# Nanobody mutations against an acyl carrier protein

A serine at the head of a helix stands out on this acyl carrier protein from Actinomycetes, lying in the motif where such proteins usually carry their phosphopantetheine arm. The binder was a nanobody of 119 residues, numbered sequentially rather than by an antibody scheme. Every structure and every effect on binding described here came from computation, not experiment.

Target sequence: MSDVLTRLAQIISEVVGPDFLLDVEITRETTFSDDLGLESIEFVALADKLRAHYDVDLVGFLADMDIDEIMAMSVGRLADHIEMAAARG

Starting nanobody: QVQLQESGGGLVQAGGSLRLSCAASGSISSFNAVGWYRQAPGKLRELVAAILKNGSTRYADSVKGRFTISRDNAKNTVYLQMNSLKAEDTAVYYCNARVNLGFFDSDYWGQGTQVTVSS

Predicted starting complex, target first:
Amino acid sequence: MSDVLTRLAQIISEVVGPDFLLDVEITRETTFSDDLGLESIEFVALADKLRAHYDVDLVGFLADMDIDEIMAMSVGRLADHIEMAAARG
Amino acid sequence: QVQLQESGGGLVQAGGSLRLSCAASGSISSFNAVGWYRQAPGKLRELVAAILKNGSTRYADSVKGRFTISRDNAKNTVYLQMNSLKAEDTAVYYCNARVNLGFFDSDYWGQGTQVTVSS
Repeated sequence: MSDVLTRLAQIISEVVGPDFLLDVEITRETTFSDDLGLESIEFVALADKLRAHYDVDLVGFLADMDIDEIMAMSVGRLADHIEMAAARG
Repeated sequence: QVQLQESGGGLVQAGGSLRLSCAASGSISSFNAVGWYRQAPGKLRELVAAILKNGSTRYADSVKGRFTISRDNAKNTVYLQMNSLKAEDTAVYYCNARVNLGFFDSDYWGQGTQVTVSS
């Protein structure tokens, strides 16, 4: 598991809370739509944390996707995006 | 990014017919609703017809019995068959697709296609 993936999983865990993780393992294949099912408040909290930690615009990232990509978006796909953004000057 | 491309607009005589098409860049069946709005000069954009994910259809009272919305999931396209056209149907027609995932809610709009009905 990459360092970014590990940190992203920790951030998601903070947002959804410990009780949720009793039933869900966060891996590269974990999807936002089917597996995590974030509410709007949780999504906003996640977006705020990603902006603070990585200077990443989660809302913009999703807005650039086609519908099929949004429906299939995984934690791994987001981790890869964060890694690419980390190549910042 | 989601893209919607309208086509099929044009000039038509009153009483005539047109078929509008809206082609989506992704799976049309993934949207919670896809439909048509129209806007005449100086007026607010108004709903004309929509088809929901479950196949249910909705129509403005002014077009019931004259317009039919349908979709072709294999072609990722939604159609508006407009029959018995009237001068008051003259407007720019916009395709709209709505996503409601809870974590991500958005509306997407096409650029519009002009329909002009002459007397």

Each mutant was compared with the parent, meaning the best design up to that point. All mutations were in the nanobody.

## 1. Gly26 to Arg, Ser27 to Tyr, Ser30 to Leu

The starting design had no reliable pose, so these CDR1 residues had no assignable contacts. If tested, the mutant should come out behind the parent. Three larger side chains still left the binding mode unresolved, and none was kept.

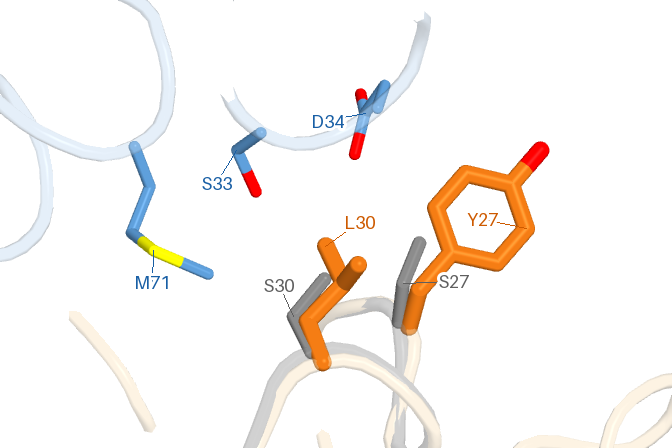
Ser30 to Leu and Ser27 to Tyr with target Ser33, Asp34 and Met71, showing old side chains in gray, new ones in orange and target residues in blue. Only one of the repeated predictions is pictured each time, with dashes for its possible hydrogen bonds; the discussion ignores those that don't recur across predictions.

## 2. Gly26 to Arg, Phe104 to Val

This pair added a charge to CDR1 and shrank a CDR3 side chain, neither with known partners. By the model's reckoning, the mutant was a weaker binder. It too lacked a dependable pose, leaving no contacts to explain the result.

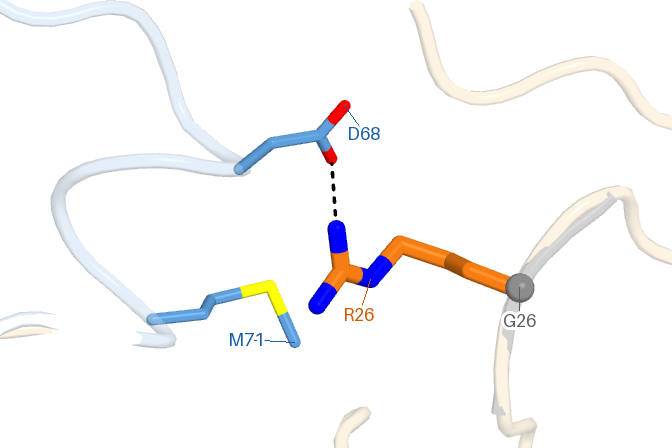
Gly26 to Arg with target Asp68 and Met71.

## 3. Phe31 to Leu

Phe31 in CDR1, also without defined contacts, traded its ring for a branched side chain. Engagement with the target likely faded. No credible pose emerged to show why, and the starting design remained the parent.

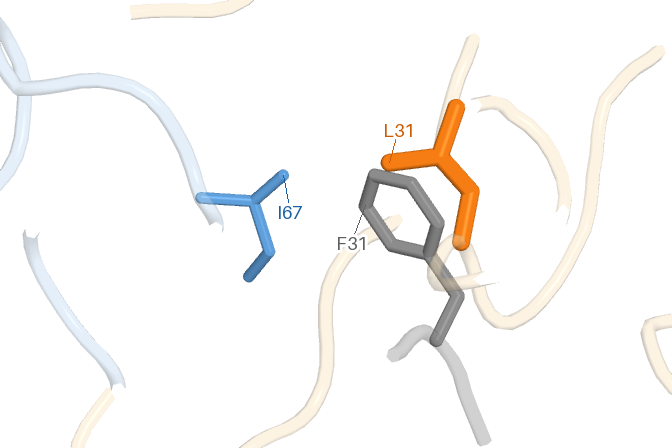
Phe31 to Leu with target Ile67.

## 4. Phe31 to Tyr, Ser56 to Arg, Phe103 to Trp

Each CDR received one mutation, again at residues with no established partners. The mutant was predicted to come out ahead, and it became the parent.

A pose now emerged. Trp103 packed against target Phe32, Ser33, Leu38, Phe43, Leu62, Ile70 and Met73, hydrogen-bonded to Ser33 and paired its backbone with that of Leu38. Tyr31 rested on target Ile67, while Arg56 found no consistent partner. The broad indole plausibly suited this largely hydrophobic pocket, although the mutant could not apportion credit among its mutations.

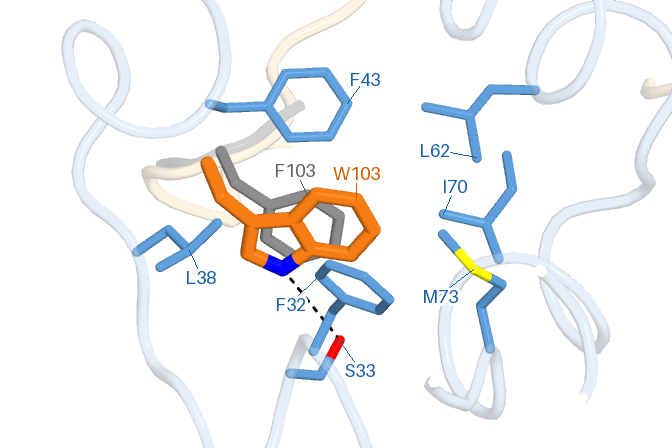
Phe103 to Trp with target Phe32, Ser33, Leu38, Phe43, Leu62, Ile70 and Met73.

## 5. Ser30 to Ala, Phe104 to Leu

Ser30 had touched target Ile67, and Phe104 had lain against Leu62 and Ile70. The model rated this mutant a stronger binder, and both mutations were kept. Ala30 still met Ile67, while Leu104 retained only Ile70. Removing a hydroxyl beside a nonpolar residue may have helped, or leucine may have fitted more easily next to Trp103.

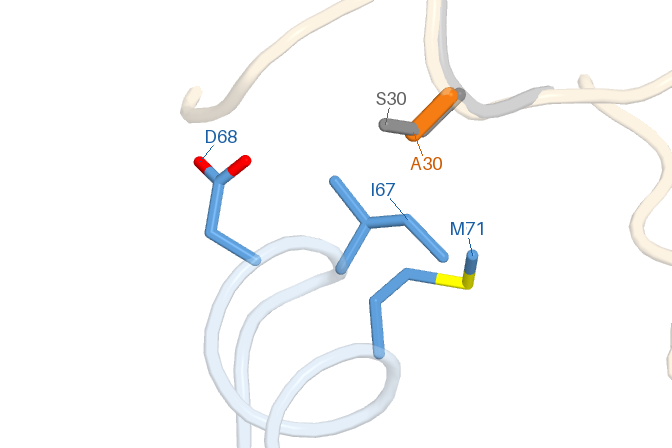
Ser30 to Ala with target Ile67, Asp68 and Met71.

## 6. Ser27 to Pro

Ser27 had hydrogen-bonded to target Asp68 through both backbone and side chain. With proline, engagement likely fell sharply, and the pose became uncertain. Proline has neither an amide hydrogen nor a hydroxyl to offer a carboxylate, which probably explained the loss.

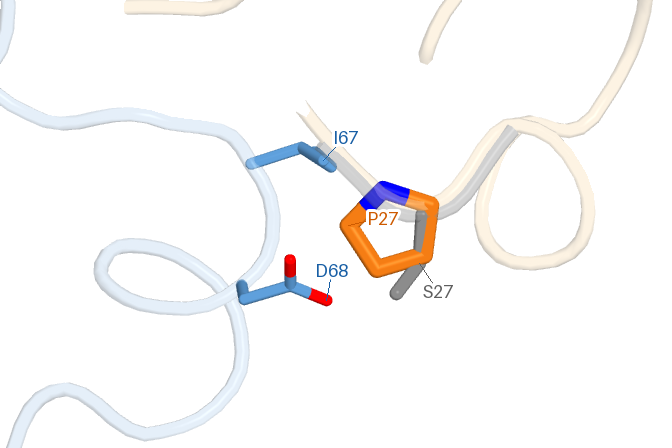
Ser27 to Pro with target Ile67 and Asp68.

## 7. Tyr31 to Asn, Trp103 to Asp, Tyr108 to Ser

Tyr31 had packed on target Ile67, Trp103 had filled the pocket, and Tyr108 in CDR3 had grazed Ile70. In a test, this mutant would be expected to finish far behind the parent. It had no reliable pose. Placing a carboxylate among nonpolar residues was a plausible cause, but all three aromatic side chains had gone at once.

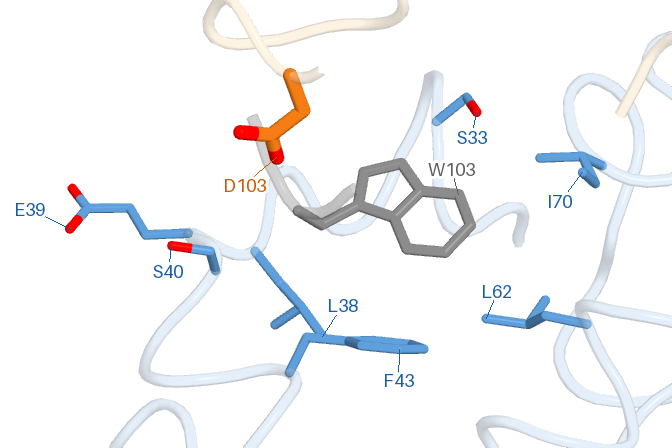
Trp103 to Asp with target Leu38, Phe43, Leu62 and Ile70 among the surrounding residues.

## 8. Ser27 to Trp, Val99 to Ile, Leu101 to Trp

Ser27 had bonded to target Asp68, while Val99 and Leu101 in CDR3 had packed on Ile67 and Met71, respectively. By the model's reckoning, the mutant bound far more weakly. Its placement was unresolved, perhaps because of crowding from the added bulk or the loss of the serine hydroxyl.

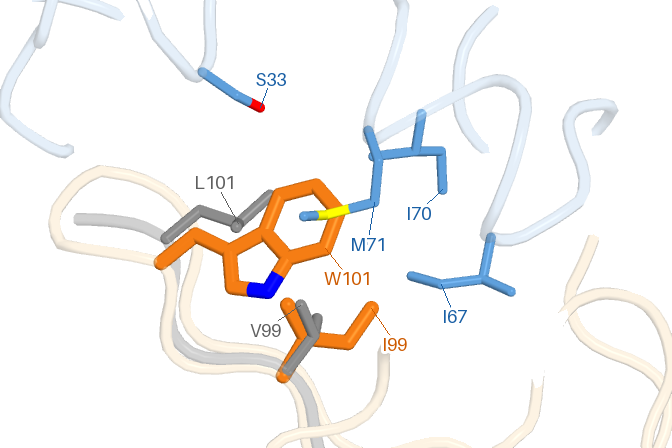
Leu101 to Trp and Val99 to Ile with target Ser33, Ile67, Ile70 and Met71.

## 9. Tyr108 to Arg

Tyr108 had only brushed target Ile70. With arginine there, engagement likely weakened greatly, and no trustworthy pose remained. So light a contact hardly explained this, though the ring may have supported the shape of CDR3.

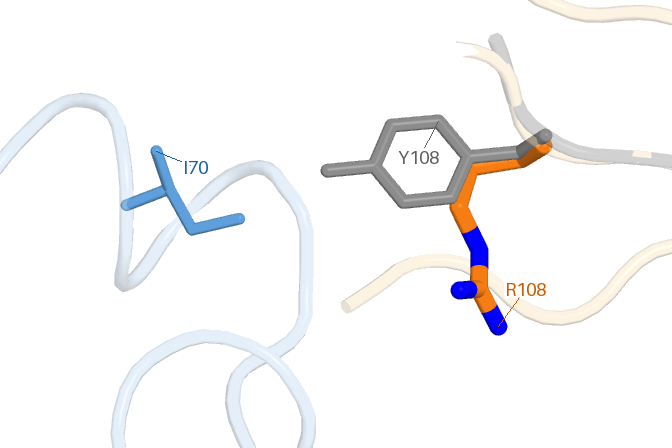
Tyr108 to Arg with target Ile70.

## 10. Asn54 to Asp

Asn54 in CDR2 had made no lasting contact with the target. If tested, this mutant should outperform the parent, and it was carried forward. Asp54 also had no steady partner, so the contacts did not explain the gain.

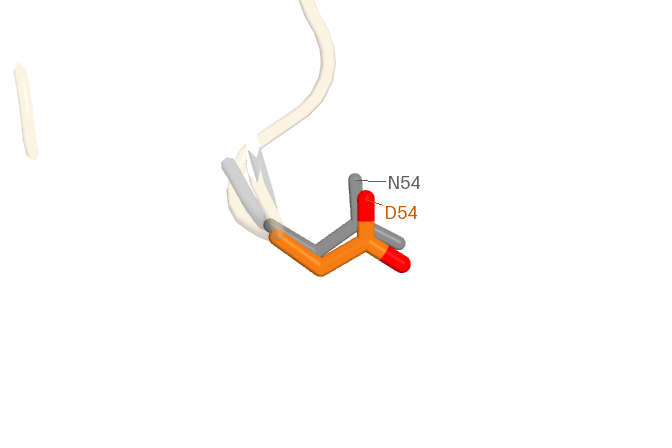
Asn54 to Asp, with no target residue near enough to draw.

## 11. Leu104 to Arg

Leu104 had packed on target Ile70, next to Trp103. The model judged the arginine mutant a much weaker binder and could not place it with confidence. A charged group was probably poorly accommodated at the edge of the hydrophobic pocket.

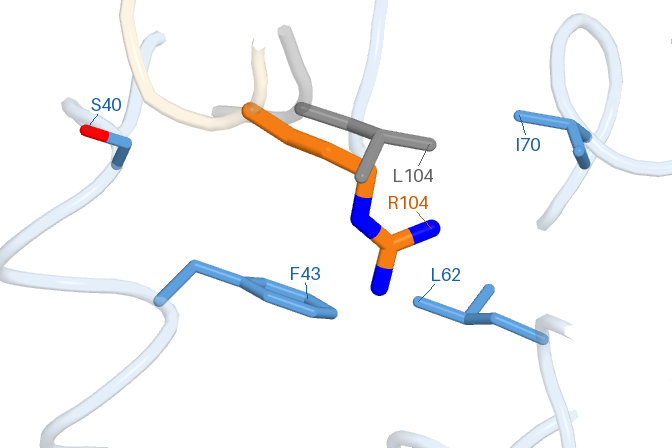
Leu104 to Arg with target Ser40, Phe43, Leu62 and Ile70.

## 12. Ala33 to Thr

Ala33 in CDR1 had no regular partner on the target. Engagement likely intensified with threonine, and this mutant became the parent. Thr33 made no steady contact either, and Leu104 lost its packing on target Ile70. Any benefit was presumably indirect, perhaps through loop shape.

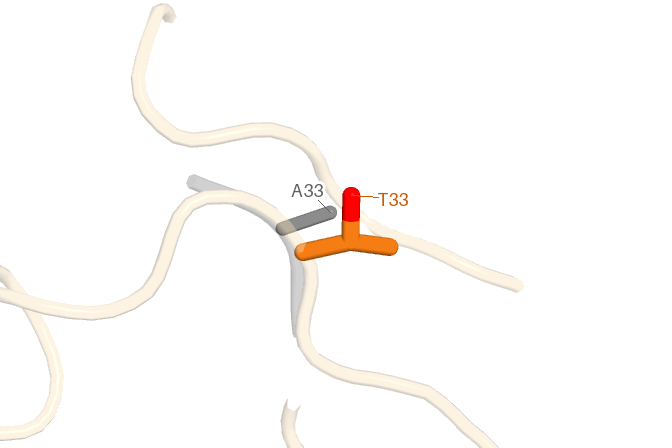
Ala33 to Thr, with no target residue within drawing range.

## 13. Trp103 to Ser

Trp103 had occupied the pocket and hydrogen-bonded to target Ser33 and Leu38. The serine mutant was predicted to trail the parent by a wide margin, and it lost its defined pose. This single mutation isolated the importance of the tryptophan, as serine was probably far too small and polar to fill the space.

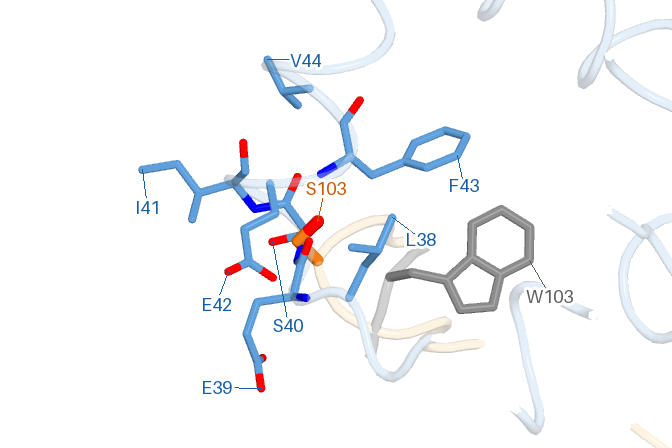
Trp103 to Ser with target Leu38, Glu39, Ser40, Phe43 and their neighbors.

## 14. Tyr31 to Phe, Trp103 to Phe

Tyr31, on target Ile67, and Trp103, in the pocket, both reverted to their starting residues. By the model's reckoning, binding was far weaker, and the pose was again uncertain. Aromatic rings alone seemed insufficient. Phenylalanine lacks the indole's size and hydrogen-bond donor, but losing the Tyr31 hydroxyl may also have mattered.

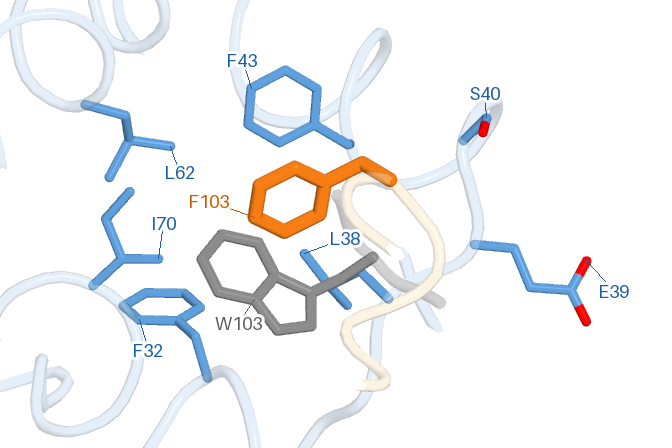
Trp103 to Phe with target Phe32, Leu38, Phe43, Leu62 and Ile70 among the residues drawn.

## 15. Ser106 to Asn, Asp107 to Thr

Neither CDR3 residue had touched the target consistently. Engagement likely strengthened, and both mutations were kept. The new residues also lacked steady contacts, and Trp103 stopped packing on target Ser33 while keeping that hydrogen bond. Removing a negative charge might have helped against this acidic target, but the contacts gave no explanation.

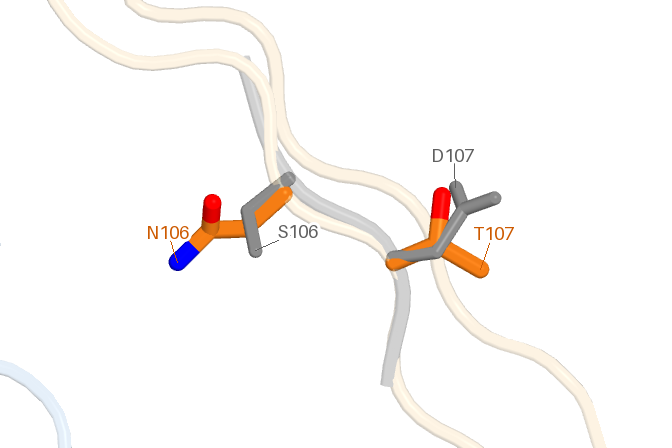
Ser106 to Asn and Asp107 to Thr, with no target residue close enough to show.

## 16. Asp105 to Ser

Asp105 in CDR3 had no persistent target contact. If tested, the serine mutant should fall far behind the parent. It had no dependable pose, which the contacts could not explain. The aspartate may have helped hold the loop in shape.

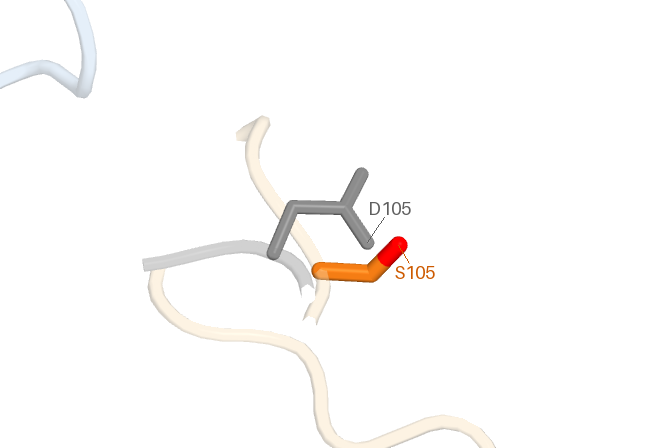
Asp105 to Ser, with no target residue near enough to appear.

## 17. Ser27 to Thr, Leu101 to Tyr

Ser27 had bonded to target Asp68, and Leu101 had packed on Met71. The model rated this mutant a far weaker binder, and it was discarded.

Both new residues preserved those interactions. Gly102 gained a backbone hydrogen bond to target Ser40 and Leu104 regained Ile70, but Trp103 lost Met73. The larger side chains may have unseated the tryptophan somewhat, though the contacts did not clearly account for so large a drop.

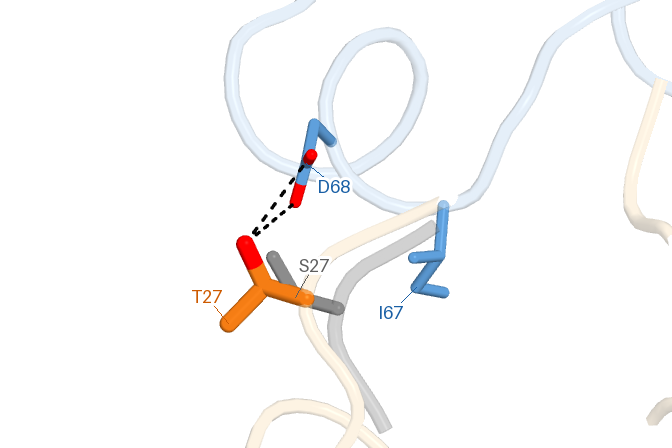
Ser27 to Thr with target Ile67 and Asp68.

## The resulting design

Mutant 15 was the best overall, predicted to bind far better than the start, with moderate confidence in its interface. It carried Ala30, Tyr31, Thr33, Asp54, Arg56, Trp103, Leu104, Asn106 and Thr107.

Final sequence: QVQLQESGGGLVQAGGSLRLSCAASGSISAYNTVGWYRQAPGKLRELVAAILKDGRTRYADSVKGRFTISRDNAKNTVYLQMNSLKAEDTAVYYCNARVNLGWLDNTYWGQGTQVTVSS

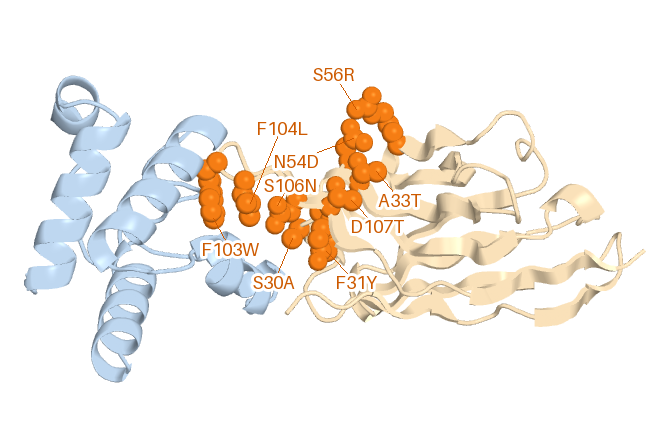
The whole final complex, with the target in pale blue, the nanobody in pale orange and side chains that differ from the start as orange spheres.

## What the target wanted

The predictions favored tryptophan at binder position 103, packed among target Phe32, Leu38, Phe43, Leu62, Ile70 and Met73 and hydrogen-bonded to Ser33. In the final model, the backbones of Gly102 and Trp103 paired with target Ser40 and Leu38, while Leu104 lay against Leu62.

Mostly nonpolar side chains covered a second patch, with binder Val2, Ala30, Tyr31 and Val99 on target Ile67, and Leu101 on Met71. Along the polar rim, binder Ser27 bonded to Asp68, Ser25 to Asp66, and the Gln1 backbone to Asp64 and Met65.

The predictions argued against small or charged residues at 103, arginine at 104 or 108, proline at 27, and enlarging 27 and 101 together. They also favored keeping Asp105, Thr33, Asp54 and the Asn106–Thr107 pair, although none made steady contact with the target.